Residue replacements in a nanobody directed at a Vagococcus DUF3224 domain-containing protein

Target sequence: MGKSLFKVNDWQEEFTIEEKIAHARAVYDIEGELTGKINVDYTILYLNYNKENSHQSSSVFEGFMIFDGEMNGRKGRFILRDKGSFIDNQYEAKVEVITGTGTGDFIGISGKGTYEPAEEGMLLNLMIN

Starting nanobody (VHH) sequence: QVQLQESGGGLVQPGGSLRLSCAASGRIRSINRMSWFRQAPGKEREFVATAGKSGSTLFYADSVQGRFTVSRDNAKNTVYLQMNSLKPEDTAVYYCAIEIVLSASYRRSYWGQGTQVTVSS

Structure prediction before any mutation:
Amino acid sequence: MGKSLFKVNDWQEEFTIEEKIAHARAVYDIEGELTGKINVDYTILYLNYNKENSHQSSSVFEGFMIFDGEMNGRKGRFILRDKGSFIDNQYEAKVEVITGTGTGDFIGISGKGTYEPAEEGMLLNLMIN
Amino acid sequence: QVQLQESGGGLVQPGGSLRLSCAASGRIRSINRMSWFRQAPGKEREFVATAGKSGSTLFYADSVQGRFTVSRDNAKNTVYLQMNSLKPEDTAVYYCAIEIVLSASYRRSYWGQGTQVTVSS
């Protein structure tokens, strides 16, 4: 089981409902077992938004990560559903490959995984079926 | 590693002005908010001002509203605090802080070492 580290390359976030619901559009660079770029759209619900100290904010989110790159010599694209939360100082994130979205060497791909904070980004563990 | 360096502090008379700067360096990919806090001797650190990524996301503590102006230069990863009409009550160590986004629900803050501002006759 390989690991991948993804890092924010670009992050644009705007409230659609002030201090409650935001839309974010982001680009990640990813390296390791998966190598390439991820474009993602998120909807973020802030359960407790702290504008003075944002790391105390509680939230839940859902988004669609479009991976474009390679994995162990396989090249193409696929989409992951990305869901998670930060509640009571506890972080959780789960991803699942959306079946039918694979292109190129990823036609027929499925799988699921989780990711967690690391020093310079997020460490993804993805199990491909 | 992210490093923050404040500068511009000093001794000033009541009614005077100072401009603080804080430059962020190191492995920086995306800074969301850049903020100023201060801590007077024997008191808890308090919020002063914050600048979001866009120019429309500025917030100030009530005690400095109308006297202080926060701004930032995103090309230099630098935040500024223009402090006018200074009062003895503004005497404190001023700290800058930045917020870096790592994911939709995970952020990390980094803090500078501080710069002393003293407002005294």

The site lay mainly on target strands bearing Trp11, Tyr42, Phe61, Phe86 and Tyr91, bordered by acidic residues and by helical Ser54 and His55. The starting binder engaged it chiefly through CDR3. Residues are numbered sequentially along each chain, without an antibody numbering scheme. All structures and binding effects described here were computed, and none was measured experimentally. Each round was compared with the working design, the best obtained up to that point.

Round 1. R27K in CDR1, with S105W and R107V in CDR3, was predicted to diminish binding. Trp105 reached further across the target's aromatic surface, to Tyr115, but gave up the serine's hydrogen bond to target Ser59. Val107 packed on target His55 in place of the arginine's bonds to Glu13 and Tyr46, and Lys27 lost the salt bridge to target Glu120. The added packing may not have repaid these polar losses. The starting sequence remained the working design.

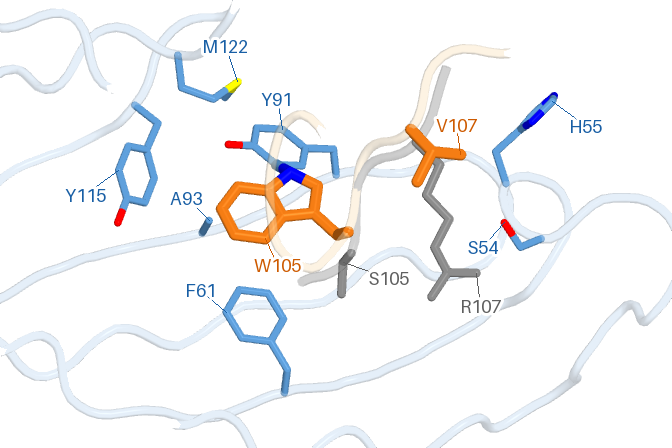
S105W and R107V near target His55, Phe61, Tyr91 and Tyr115, with old side chains in gray, new ones in orange and target residues in blue. Dashes in these pictures mark polar contacts in a single prediction; some don't hold up in repeat predictions, and the text doesn't count them.

Round 2. With R33G in CDR1, predicted binding was essentially unchanged. Arg33 had rested against target Lys51 and hydrogen-bonded to its backbone, whereas glycine made no stable contact. Those interactions apparently contributed little here. The replacement was not kept.

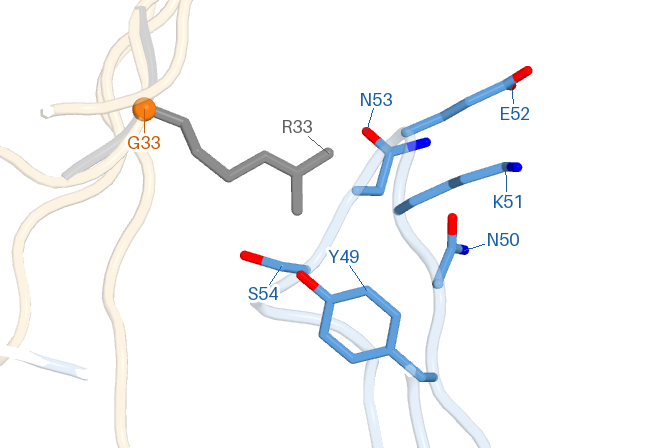
R33G beside target residues Tyr49 to Ser54.

Round 3. The predicted effect of E99Y and S105D, both in CDR3, was strongly negative. The variant could not be placed reliably on the target. Glu99 and Ser105 had hydrogen-bonded to target Ser54 and Ser59, respectively. A carboxylate at 105 could be costly beside target Phe61 and Phe86, although the tyrosine may also have contributed. Both were discarded.

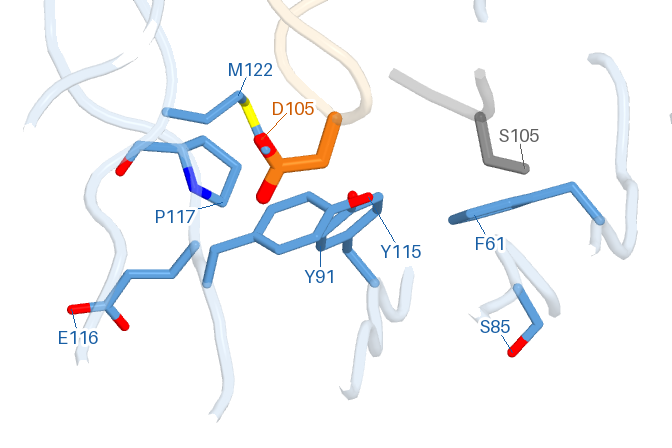
S105D near target Phe61, Tyr91 and Tyr115, with the variant overlaid on the earlier design's pose.

Round 4. A variant carrying R29Q in CDR1 and L102G and S103I in CDR3 was predicted to bind far more weakly. No dependable binding mode emerged. Glutamine could not reproduce Arg29's salt bridge to target Asp29, nor isoleucine the side-chain hydrogen bond from Ser103 to target Tyr91. Leu102 had only grazed the target, but might have supported the loop's shape. The working design stayed as it was.

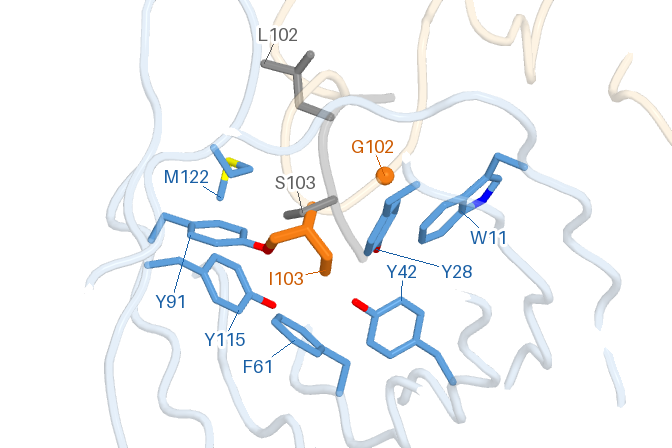
S103I and L102G near target Trp11, Tyr28, Tyr91 and Met122.

Round 5. G52R in CDR2, with A104P and R107K in CDR3, was predicted to boost binding. Where glycine had made no lasting contact, Arg52 packed on target Phe15 and paired with Glu18. Pro104 kept the alanine's contacts with target Tyr42, Ile44 and Phe61 and added Trp11; its nonpolar ring plausibly suited this aromatic pocket and stiffened the loop. Lys107 lost the salt bridge to target Glu13 but retained the Tyr46 hydrogen bond and packed on His55. The three, whose effects were not separated, entered the working design.

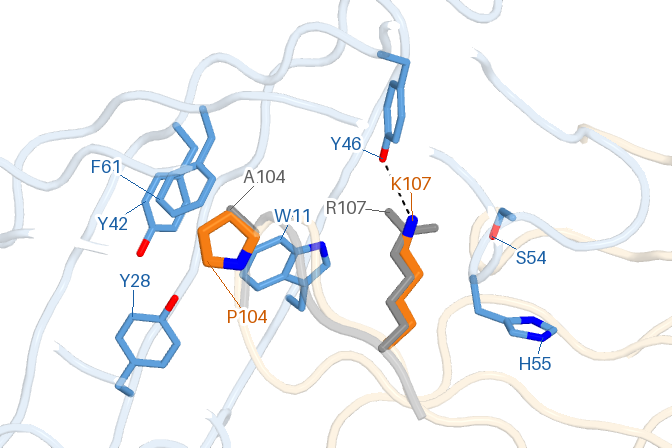
A104P and R107K among target Trp11, Tyr42, Tyr46, His55 and Phe61.

Round 6. After R52K and P104Q, predicted binding was much weaker. Lys52 lost the arginine's hold on target Phe15 and Glu18. Gln104 still packed in the pocket and formed hydrogen bonds to target Tyr28, Tyr42, Asp82, Tyr91 and Tyr115. These may have failed to offset the burial of a polar amide, the loss of proline's rigidity or the missing contacts at 52. Neither replacement was retained.

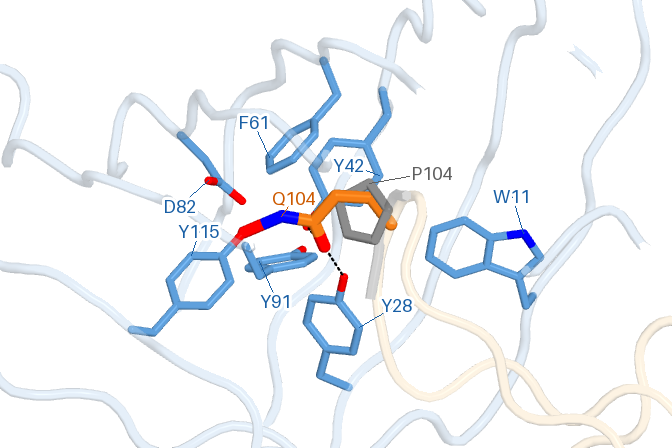
P104Q surrounded by target Trp11, Tyr28, Tyr42, Asp82, Tyr91 and Tyr115.

Round 7. S103G alone improved predicted binding. The serine's hydrogen bond to target Tyr91 and its packing on Met122 disappeared, and glycine touched the target only lightly. Its neighbors adjusted: Pro104 exchanged target Ile44 for Tyr115, and binder Tyr106 reached Met122. Removing the side chain probably let the CDR3 tip settle more favorably. Gly103 was carried forward.

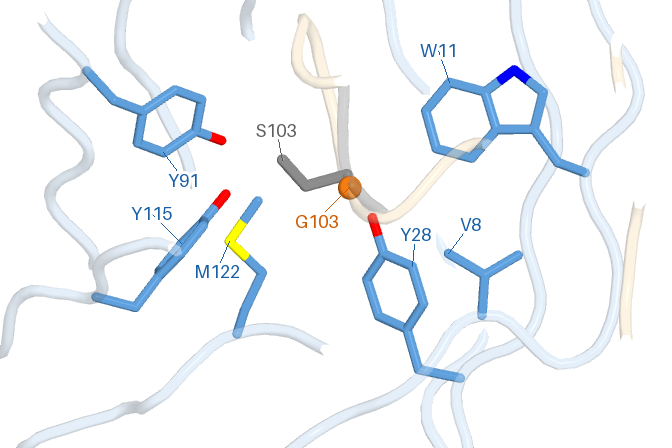
S103G near target Val8, Trp11, Tyr28, Tyr91 and Met122.

Round 8. S109T, late in CDR3, had no appreciable predicted effect. Serine had packed on target His55, and threonine hydrogen-bonded to it, while binder Glu99 lost its own bond to that histidine. The exchange seemed roughly even, and Ser109 was kept.

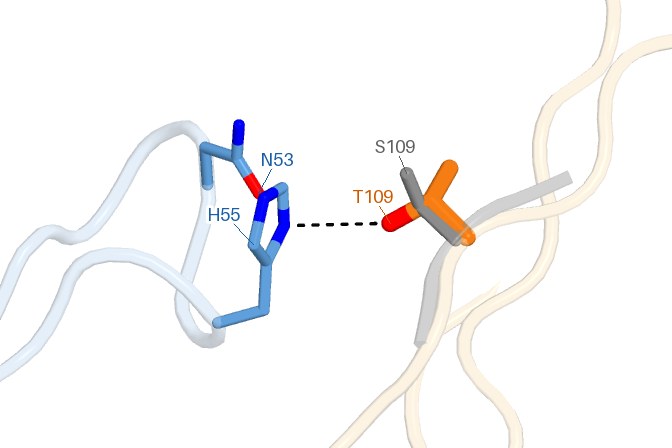
S109T next to target Asn53 and His55.

Round 9. L102W and G103M together were predicted to diminish binding sharply. Two positions that had scarcely met the target now packed against it, Trp102 on Lys7, Val8, Glu120 and Gly121, and Met103 on Tyr28, Tyr91, Tyr115 and Met122. Meanwhile, binder Glu99 lost contacts with target Ser54 and His55. The extra bulk may have shifted the loop at the expense of its hold on the helix. The pair was dropped.

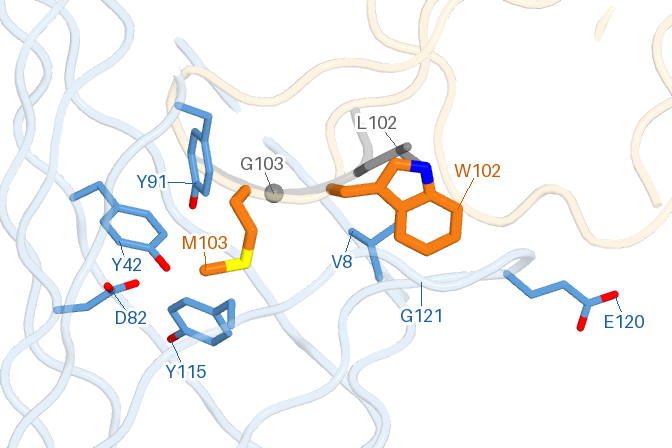
L102W and G103M near target Val8, Tyr91, Tyr115, Glu120 and Gly121.

Round 10. For G103Q, K107H and R108Y, all in CDR3, predicted binding was greatly reduced. Gln103 packed on target Tyr91 and Met122, occupying space that glycine had left free. His107 bonded to target Glu13 and the His55 backbone but no longer to Tyr46. Tyr108 found no substitute for the arginine's hydrogen bond to the backbone of target Glu119. Any of these could have mattered, and none was adopted.

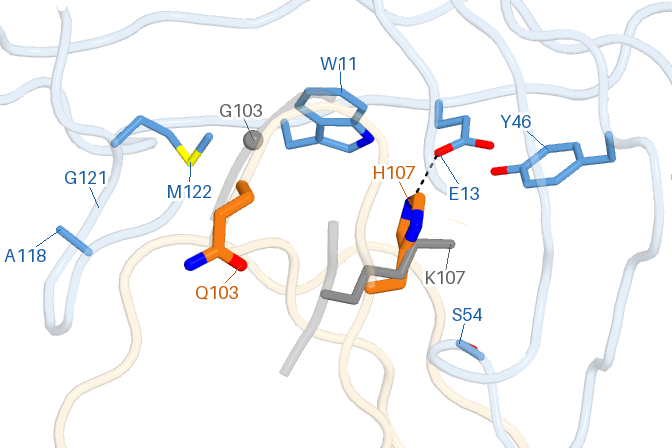
K107H and G103Q with target Trp11, Glu13, Tyr46 and Met122.

Round 11. Combining R29K, L102K and P104D gave a large negative predicted effect. The resulting pose was too uncertain for contacts to be assigned. Arg29 had paired with target Asp29, and Leu102 had sat at the margin of the interface. Putting a charge in place of Pro104, among target Trp11, Tyr42 and Phe61, was a plausible but unisolated cause. The working design was left unaltered.

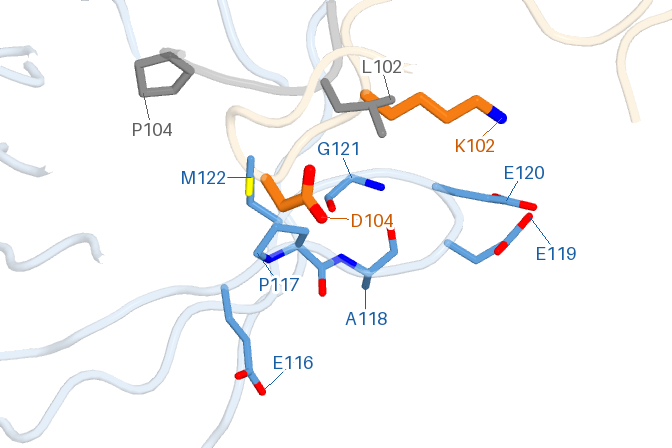
P104D and L102K, laid onto the earlier design's pose, beside target residues Glu116 to Met122.

Round 12. With P104Y alone, the binder was predicted to bind much more weakly. Tyrosine kept most of proline's contacts, traded target Tyr115 for packing on Ile44 and Tyr91, and hydrogen-bonded to Ser59. Binder Glu99, however, lost contacts with the target helix. The pocket appeared to favor a compact residue, perhaps one that also constrained the backbone, over a large aromatic ring. Pro104 stayed.

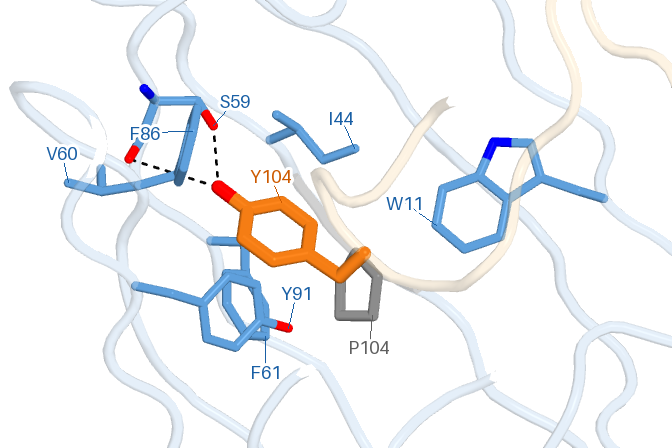
P104Y among target Trp11, Ile44, Ser59, Phe61 and Tyr91.

Round 13. Predicted binding was far weaker with R52K, L102D and S105R. Lys52 again failed to pack on target Phe15, and Asp102, like leucine, made only glancing contact. Arg105 kept the serine's contacts with target Ser59 and Phe61 and extended to Ile44, Tyr46 and the backbone of Ser54 and Ser57. Binder Glu99 lost its hydrogen bonds to target His55, possibly because of crowding by the long arginine. All three were set aside.

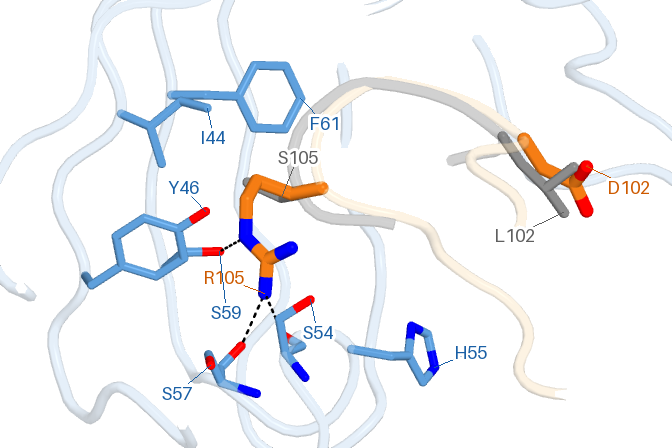
S105R and L102D, shown with target Ile44, Tyr46, Ser54, His55, Ser59 and Phe61.

Round 14. S54G in CDR2 left predicted binding about the same. Neither serine nor glycine at this binder position made persistent contact with the target, consistent with little being at stake. The serine was retained.

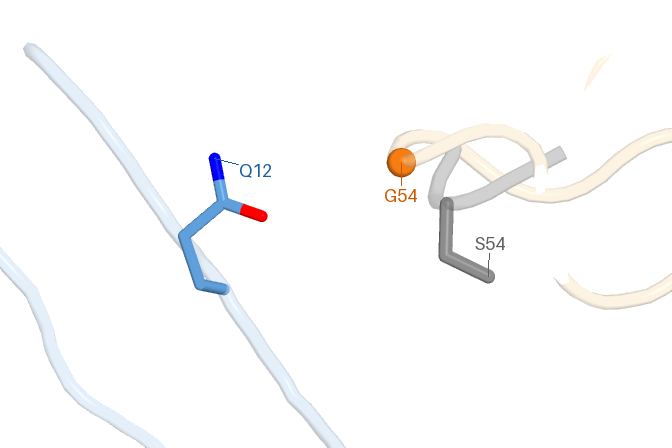
S54G near target Gln12.

Round 15. The predicted effect of N32L in CDR1 and S105G in CDR3 was positive. Asn32 had merely brushed target Ser54, whereas Leu32 packed on target Glu13. Gly105 surrendered the hydrogen bond to target Ser59 and the packing on Phe61. Elsewhere, binder Ser54 gained a hydrogen bond to target Glu14, and binder Arg29 switched from target Asp29 to Asn9. The benefit could have come from the leucine's packing, a less crowded CDR3 tip, or both. Both joined the working design.

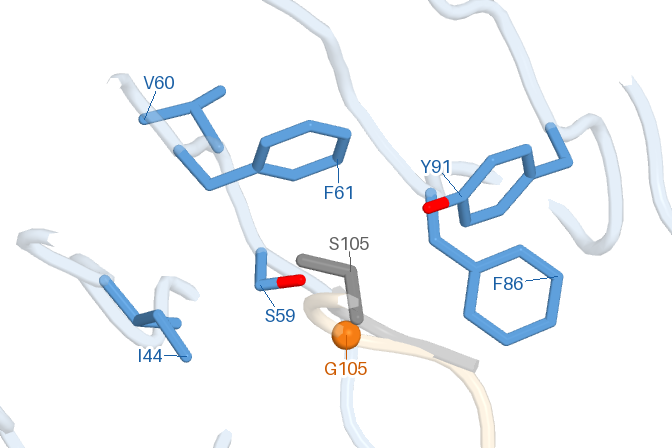
S105G near target Ile44, Ser59, Phe61, Phe86 and Tyr91.

Round 16. R33G together with K107Y was predicted to boost binding. Tyr107 preserved the lysine's hydrogen bond to target Tyr46 and packing on His55, and also lay against target Ser54. Gly33 gave up the arginine's contacts with target Tyr49, Lys51 and Ser54. Binder Arg52 moved its salt bridge from target Glu18 to Glu13, and binder Arg29 regained Asp29. The neutral result for R33G in round 2 pointed toward the tyrosine, but came from a different background, and removing Arg33 may have made room for the ring. Both were kept.

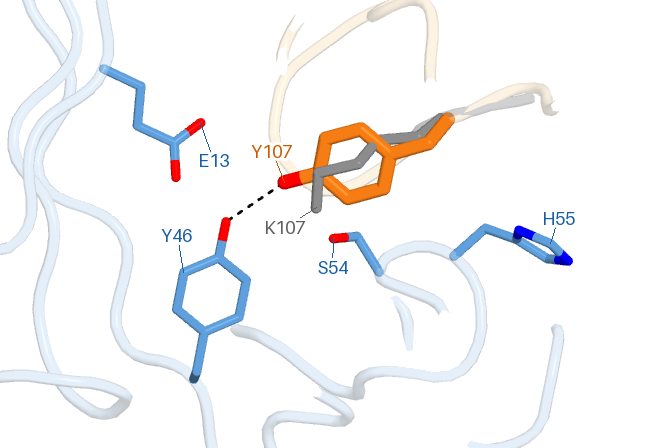
K107Y with target Glu13, Tyr46, Ser54 and His55.

The design from round 16 was the best overall, differing from the start by N32L, R33G, G52R, S103G, A104P, S105G and R107Y. It was predicted to bind far more tightly than the starting nanobody, with a confidently modelled interface.

Final sequence: QVQLQESGGGLVQPGGSLRLSCAASGRIRSILGMSWFRQAPGKEREFVATARKSGSTLFYADSVQGRFTVSRDNAKNTVYLQMNSLKPEDTAVYYCAIEIVLGPGYYRSYWGQGTQVTVSS

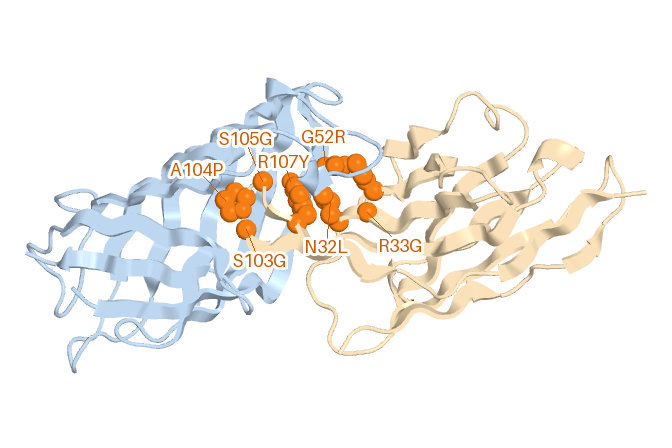
The whole final complex, with the target in pale blue, the binder in pale orange and side chains that differ from the start as orange spheres.

For this target, the predictions favored a compact CDR3 tip: proline at 104 against target Trp11, Tyr42 and Phe61, flanked by glycines at 103 and 105. Beside it, binder Val101 covered target Trp11, and aromatic Tyr106 covered Phe86, Tyr91, Pro117 and Met122. At the target helix, the favored arrangement paired Glu99, hydrogen-bonded to Ser54, with a residue at 107 able to donate a hydrogen bond to Tyr46, ultimately tyrosine. Binder arginines suited the acidic rim, with Arg29 on target Asp29, Arg52 on Glu13 and Phe15, and Arg108 on the Glu119 backbone. Binder Leu32, Phe47 and Phe59 added peripheral packing, while position 33 needed no side chain.

The predictions argued against bulky or charged residues at binder positions 103 to 105, lysine at 52 and replacement of Leu102, although most such changes were tested only in combination. Extra contacts at the tip were repeatedly accompanied by weaker predicted binding, often as Glu99 loosened its hold on the helix.